Review of minibinder variants against a DUF2625 family protein

The target was a DUF2625 family protein from Gammaproteobacteria.

Target sequence: STSKTPSYTKSVSWQHHLGALVYGSGGLLIDNGWLRIAGSGHPRLPRDPVSWTQRPEFAGVRALPIADDVAGGIFALNGGDLGEDTGCVYYFAPDTLNWESLEVGYSEFLQWALSGDLDTFYENVRWQQWREDVIKLSATEAFTFYPFLWVQSEEAKTRKVISLTELWEMQYQMKETFTQ

Starting binder sequence: MKLSRKEKKKNSIKYSKSPSRELSKELLYLLDTLEEATEEVIERAMEILREISKVRDVEVPELN

Modelled complex:
Amino acid sequence: STSKTPSYTKSVSWQHHLGALVYGSGGLLIDNGWLRIAGSGHPRLPRDPVSWTQRPEFAGVRALPIADDVAGGIFALNGGDLGEDTGCVYYFAPDTLNWESLEVGYSEFLQWALSGDLDTFYENVRWQQWREDVIKLSATEAFTFYPFLWVQSEEAKTRKVISLTELWEMQYQMKETFTQ
Amino acid sequence: MKLSRKEKKKNSIKYSKSPSRELSKELLYLLDTLEEATEEVIERAMEILREISKVRDVEVPELN
Repeated sequence: STSKTPSYTKSVSWQHHLGALVYGSGGLLIDNGWLRIAGSGHPRLPRDPVSWTQRPEFAGVRALPIADDVAGGIFALNGGDLGEDTGCVYYFAPDTLNWESLEVGYSEFLQWALSGDLDTFYENVRWQQWREDVIKLSATEAFTFYPFLWVQSEEAKTRKVISLTELWEMQYQMKETFTQ
Repeated sequence: MKLSRKEKKKNSIKYSKSPSRELSKELLYLLDTLEEATEEVIERAMEILREISKVRDVEVPELN
């Protein structure tokens, strides 16, 4: 049958609601742009899961990136290479530089993103004026922290705006140093 | 009882609460039960997202 639209399932095993969201909405900007859920590509959110999975960080990796945040975190659907629970959402945590299973699927993740308590998830990285600082970013920008999130420190952190891809590249290089 | 940072993050997703919870459940039901992205499905999904944006800080670039 050709009644189904295969475009949202053609490169990875996607759930139907992810495909519809990707092609219908252009993506979502949540909490003043703190969390960005990838859609079909839009001037205000110019990335999509298919082209994103072609980046060096995902080359040859059975995973599909679906969202990111301004602290350098990345959410991805696990196709088997991020851990044992295939089909679960994993979070690349900037404070550990490791993929962590959230033990939920995409539907539960999306419900949390649309209606959940993001302050609790991000309690260790959000600062007093984060709303005012984040609304000024484009969706291709993020924050670096000093001291870095992956460095154990009790010092008060400062932040600087950086391009998102530069932050991802830096995190990837640091991850390679820690993991081999 | 103290939970690890990793466990706190996981629990914040699994047990989230929100005024827009019913609207998000309707959106997920719609997206989960329809196997193709017809104009009608997309239009309904966008309308639900518009309603969510009234009570939650969610912005949809296609809508504004």

All structures here were predicted, and the binding outcomes were computed from them rather than measured.

1. The predicted consequence of R21S+V60R was weakened binding. The mutations removed a positive charge from the binder's second helix and put one in place of a small hydrophobic side chain on its strand. Neither this candidate nor the starting design could be placed reliably on the target, so contacts could not explain the result. The start remained the running best.

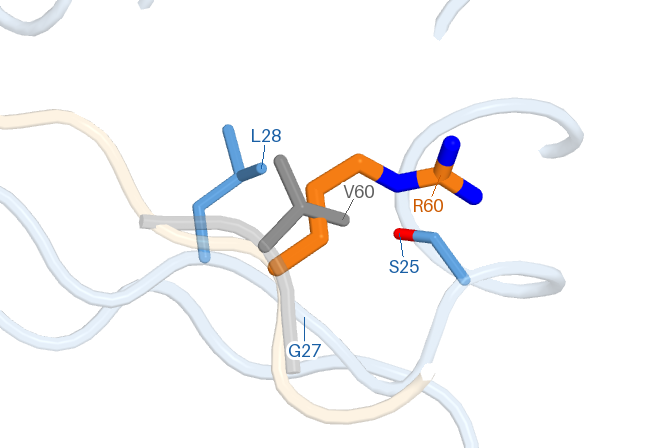
V60R near target Ser25, Gly27 and Leu28, with the old side chain in gray, the new one in orange and target residues in blue. These views use one predicted model apiece and draw its polar contacts as dashes; the description keeps to bonds found in a majority of the models.

2. Adding V60N to the binder was expected to make binding weaker. The strand valine became a polar asparagine, a residue generally less suited to strands. The model again settled on no dependable binding arrangement, which left the cause open, and the mutation was dropped.

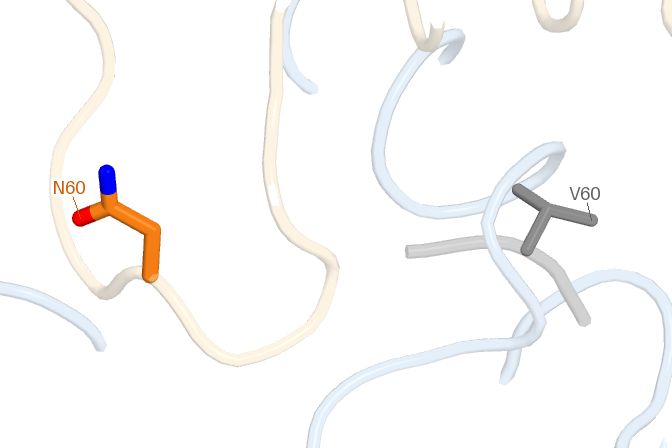
V60N, with the old binder laid onto the new pose and no target residue close enough to draw.

3. With K9V, predicted binding improved greatly. The binder now took a well-defined position, with Val9 on its first helix resting against target Leu102, Val104, Trp112 and Phe121. This hydrophobic patch probably suited valine far better than lysine, whose charge is costly to bury. The candidate became the running best.

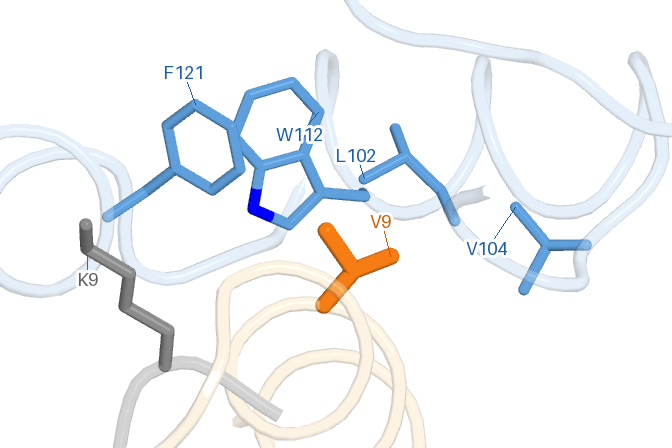
K9V among target Leu102, Val104, Trp112 and Phe121, with the old binder laid onto the new pose.

4. The computed effect of L27I+L49Y on affinity was strongly detrimental. Binder position 27, on the second helix, only grazed target Leu114 with either side chain. On the third helix, binder Leu49 had lain against target Leu28 and Leu114, whereas tyrosine met Leu21 and Leu28. Binder Ile13, Val60 and Pro61 also lost contacts. The larger ring may have displaced the nearby strand, although the mutations were not tested apart. Neither was kept.

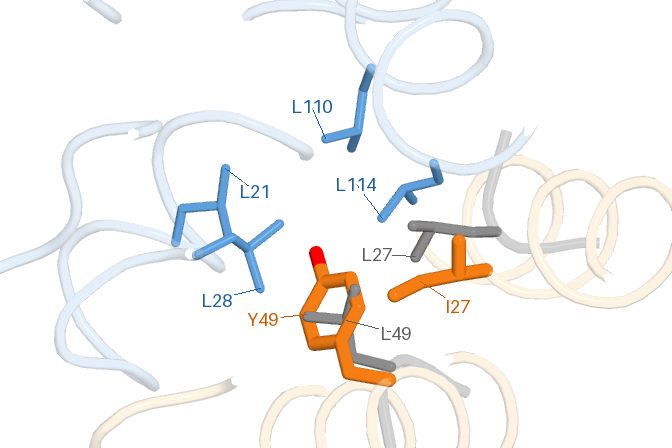
L27I+L49Y with target Leu21, Leu28, Leu110 and Leu114.

5. The K8I+E35Q candidate was predicted to bind less tightly than the running best. Lys8, on the binder's first helix, had formed a salt bridge with target Glu123 and a hydrogen bond to the Thr120 backbone. Isoleucine offered only packing, against target Thr120 and Phe121. New links from binder loop residues, Gln35 to target His16 and Arg56 to target Asp31, apparently did not compensate, and the pair was discarded.

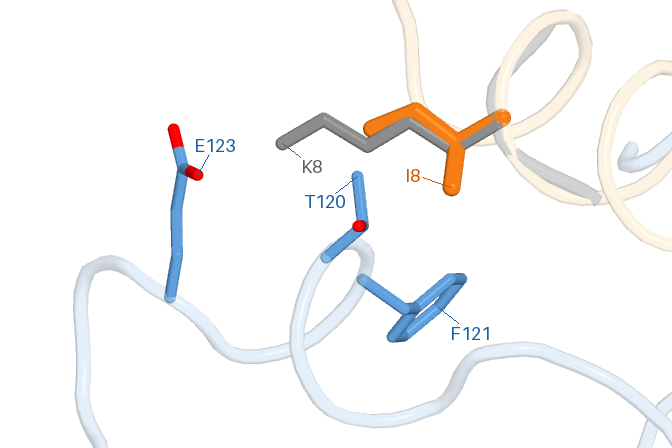
K8I beside target Thr120, Phe121 and Glu123.

6. The modelled consequence of I13T+D57E was greatly weakened binding. Binder Thr13 kept the first helix against target Glu108, Gln111 and Trp112 and added a hydrogen bond to Glu108, but offered less hydrophobic surface. In a binder loop, Glu57 kept the backbone bond with target Asp31 and eased the close approach of like charges, but lost target Asn32. Binder Asp32 also lost its bond to target Ser107. Either mutation could have been responsible, and both were dropped.

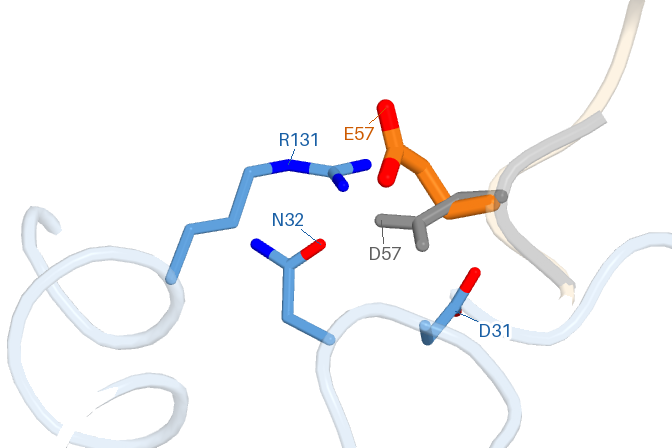
D57E near target Asp31, Asn32 and Arg131.

7. Adding S18T+E36R was expected to make binding much weaker. Both positions lay in binder loops. Thr18 kept the serine's packing against target Ser115 and added a hydrogen bond to its backbone, while Arg36 brushed target His16 where glutamate had made no steady contact. These local changes did not explain the decline. Elsewhere, binder Ile13 lost target Gln111 and binder Arg56 traded target Ser115 and Gly116 for Asp31, suggesting a wider shift. The running best stood.

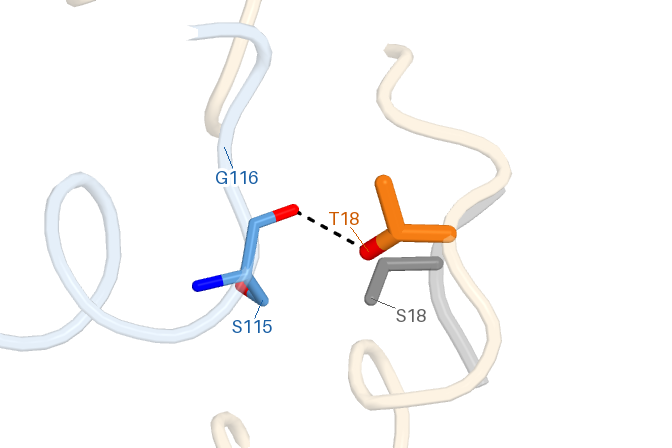
S18T beside target Ser115 and Gly116.

8. With S20D+R56A, predicted binding weakened. Ser20, on the binder's second helix, had hydrogen-bonded to the backbone of target Leu114, while aspartate merely rested against Ser115. Shortening binder loop residue Arg56 removed bonds to the backbone of target Ala113, Leu114 and Gly116. Binder Leu49 and Ile52 also came away from target Leu114. That loosened hydrophobic packing may have mattered, but it could not be assigned to one mutation. Neither was retained.

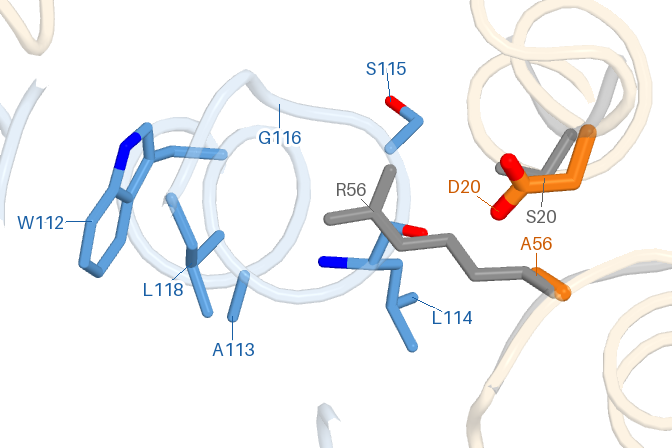
S20D+R56A with target Trp112, Ala113, Leu114, Ser115 and Gly116.

9. The predicted effect of S12F+L34F on affinity was strongly detrimental. On the first helix, binder Ser12 had bonded to the backbone of target Asp117, and phenylalanine instead pressed against Trp112, Ser115 and Gly116. Binder loop position 34 went from skimming target His16 to a backbone hydrogen bond with His17. Binder Val9 lost target Leu102 and binder Ile13 lost target Gln111, so added bulk may have unseated the first helix. The pair was set aside.

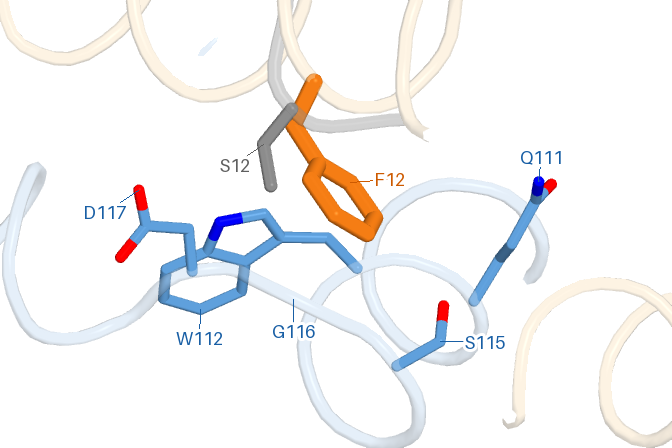
S12F among target Gln111, Trp112, Ser115, Gly116 and Asp117.

10. The R5L+K10Y candidate was expected to bind about as well as the running best. On the first helix, binder Leu5 preserved the arginine's packing against target Tyr91, Glu100 and Phe121 but gave up salt bridges to Asp95 and Glu100. Binder Tyr10 found no steady partner, whereas lysine had touched target Val104 and paired with Glu103. These salt bridges seemed dispensable, or were offset by new contacts from binder Ser12 and Leu31. The mutations were not carried forward.

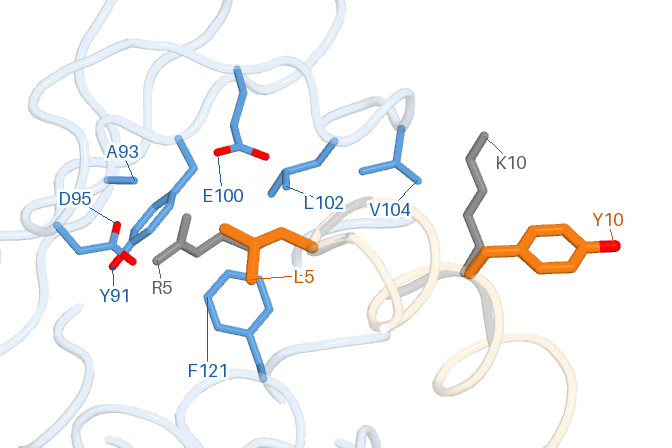
R5L+K10Y with target Tyr91, Asp95, Glu100, Val104 and Phe121.

11. The computed consequence of L34S+P61I was strengthened binding. Binder Ser34, like the leucine, hardly reached target His16. On the strand, binder Ile61 kept the proline's contacts with target Leu29, His42 and Arg44, added Leu45, and formed backbone hydrogen bonds with Gly26 and Gly27. Proline lacks a backbone amide hydrogen, so replacing it plausibly extended the strand pairing, though no candidate isolated this change. Both mutations joined K9V in the running best.

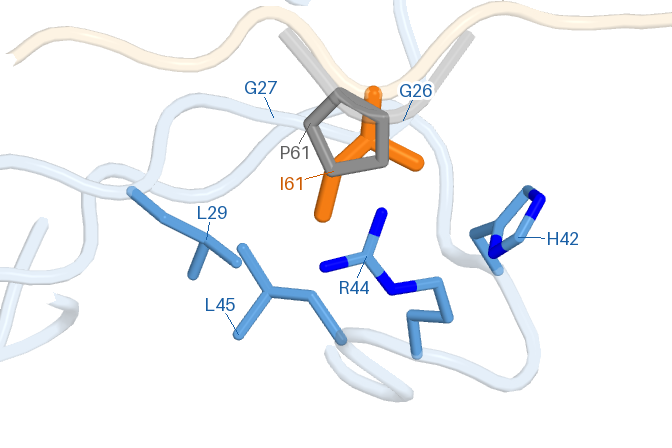
P61I against target Gly26, Gly27, Leu29, His42, Arg44 and Leu45.

12. Adding R5K+R56A was predicted to leave binding about the same. Binder Lys5 retained the salt bridges to target Asp95 and Glu100 and lay against Tyr91, Ala93 and Phe121. Binder Ala56 again lacked the arginine's hydrogen bonds and only grazed target Leu114, which suggested that those bonds were not essential. The running best was unchanged.

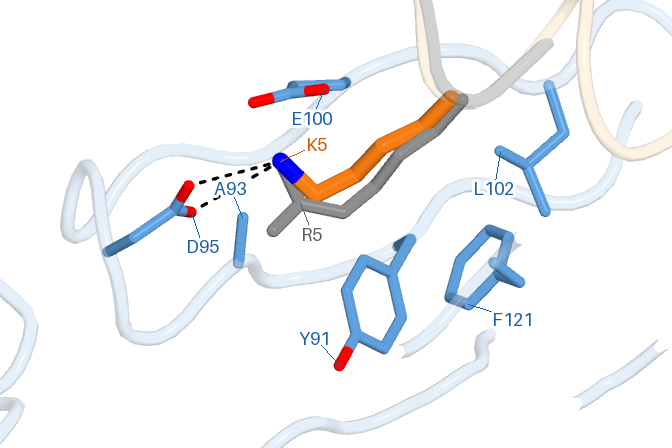
R5K near target Tyr91, Ala93, Asp95, Glu100 and Phe121.

13. With L28A+R56A, modelled binding improved. On the second helix, binder Ala28 touched target Ser107 and Gln111 just as leucine had, while binder Ala56 gave up the bonds around target Leu114. No contact was gained, so the contacts did not account for the improvement. A smaller side chain may have sat more easily against polar Ser107 and Gln111, but L28A was never tested alone. Both mutations entered the running best.

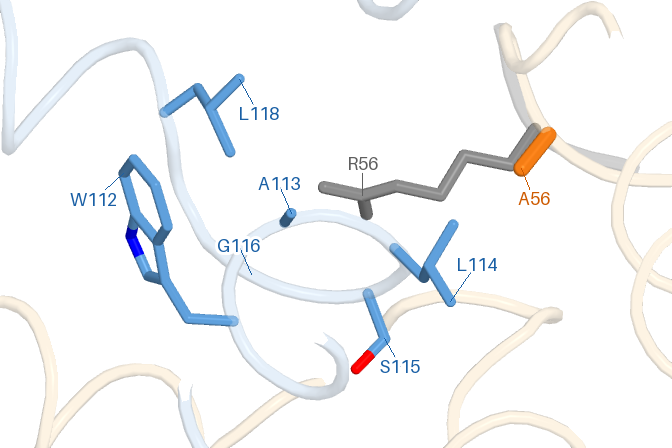
R56A beside target Ala113, Leu114, Ser115 and Gly116.

14. No appreciable effect on affinity was expected from K10H+V60T. Binder His10 exchanged the lysine's salt bridge with target Glu103 for hydrogen bonds to the backbone of Leu102 and Glu103. Binder Thr60 stayed against target Leu28, probably because threonine shares valine's branched shape and preference for strands. Neither mutation was adopted.

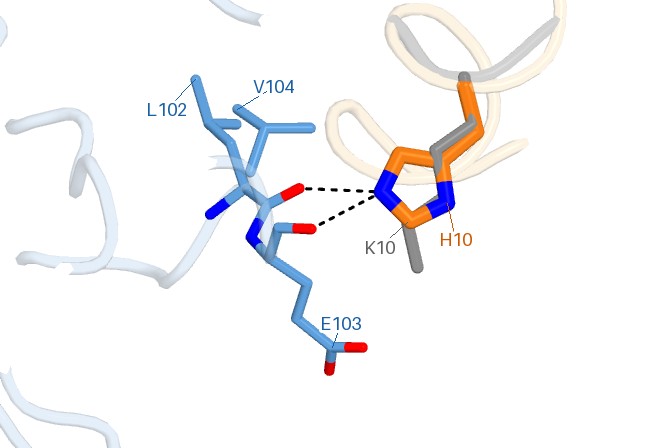
K10H with target Leu102, Glu103 and Val104.

15. The K8I+L27A candidate was predicted to bind less tightly than the running best. Binder Ile8 once more replaced polar links to target Thr120 and Glu123 with packing on Thr120 and Phe121, while binder position 27 remained marginal beside target Leu114. Binder Arg5, Val9 and Asp32 also lost contacts. A repeated decline with K8I pointed toward a useful role for the lysine, although each case included another mutation. The pair was dropped.

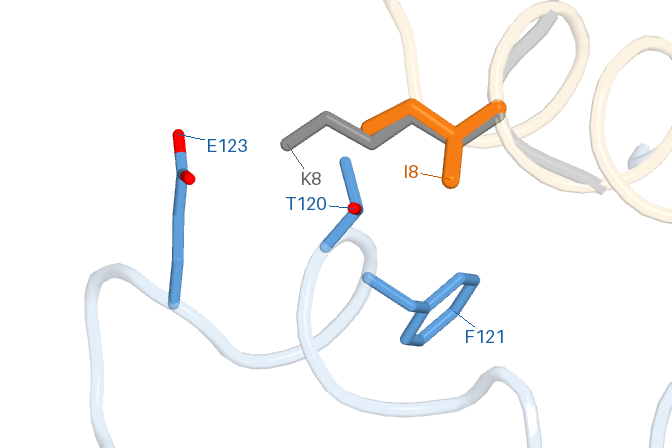
K8I near target Thr120, Phe121 and Glu123.

16. The predicted consequence of M46Y+L49H was weakened binding. On the third helix, binder Tyr46 covered target Gly24 and Ser25 as methionine had. Binder His49 kept target Leu28 but lost Leu114, as tyrosine had there, suggesting that leucine spanned the two better than a polar ring. Binder Ala37 and Leu63 lost contacts too, and the mutations' separate effects remained unknown. Neither was kept.

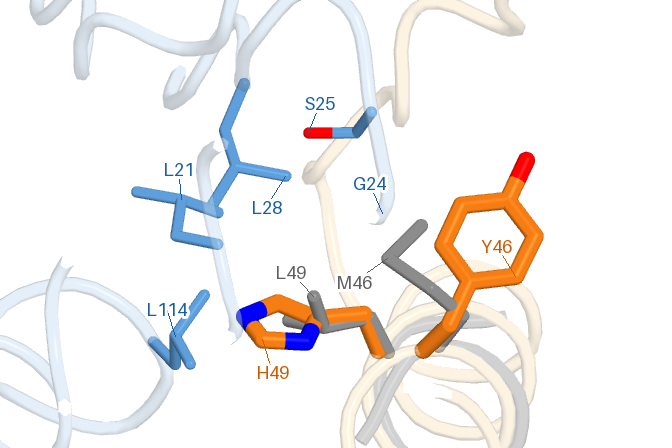
M46Y+L49H with target Leu21, Gly24, Ser25, Leu28 and Leu114.

17. Adding S16N+S24T was expected to make little difference to binding. In a binder loop, Asn16 kept the serine's bond to the backbone of target Ser115 and also bonded to its side chain. On the second helix, binder position 24 moved from target Gln111 to Leu114 and Ser115, hydrogen-bonding with the latter. Binder Ser20 lost its bond to target Leu114, perhaps cancelling these gains, and the running best stood.

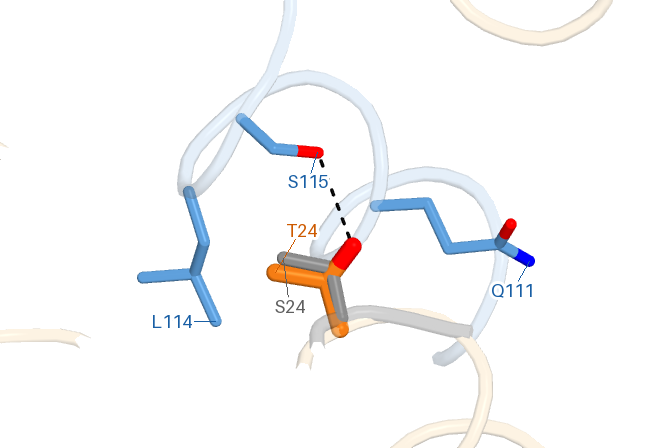
S24T beside target Gln111, Leu114 and Ser115.

The best design overall was candidate 13, carrying K9V+L28A+L34S+R56A+P61I. Its interface was modelled with confidence, and it was predicted to bind far better than the start.

Final binder sequence: MKLSRKEKVKNSIKYSKSPSRELSKELAYLLDTSEEATEEVIERAMEILREISKVADVEVIELN

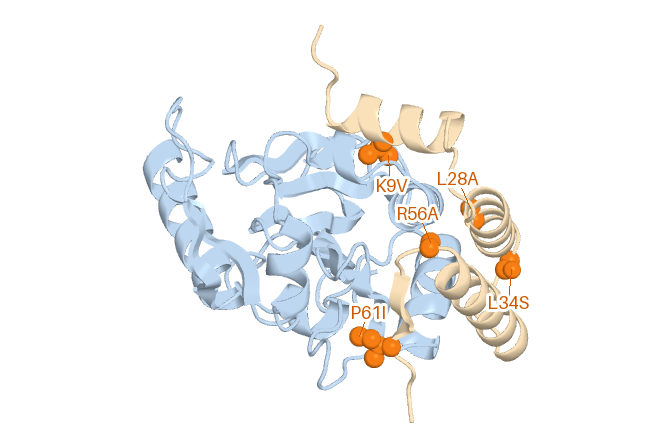
The final complex, with the target in pale blue, the binder in pale orange and side chains that differ from the start as orange spheres.

The predictions most clearly favored a hydrophobic residue, here valine, at binder position 9, facing target Leu102, Val104, Trp112 and Phe121. The other preferences were less certain, coming mostly from paired mutations. On the binder's first helix they were lysine at 8 for target Thr120 and Glu123, a small hydrogen-bonding serine at 12, and hydrophobic isoleucine at 13 beside target Trp112. On the third helix, binder Leu49 was favored for bridging target Leu28 and Leu114.

The models also favored binder positions 57 to 61 pairing their backbone with the target stretch from Gly26 to Asp31, with valine or threonine at binder position 60 and isoleucine rather than proline at 61. Small side chains sufficed at binder positions 28, 34 and 56, while 5, 10, 16 and 24 tolerated substitution.

The binder features that the predictions argued against were lysine at 9, asparagine at 60 and, more tentatively, arginine at 60, rings at 12 or 49, and isoleucine at 8. I13T+D57E and S18T+E36R were also best avoided, since each added a local hydrogen bond yet was predicted to bind much more weakly.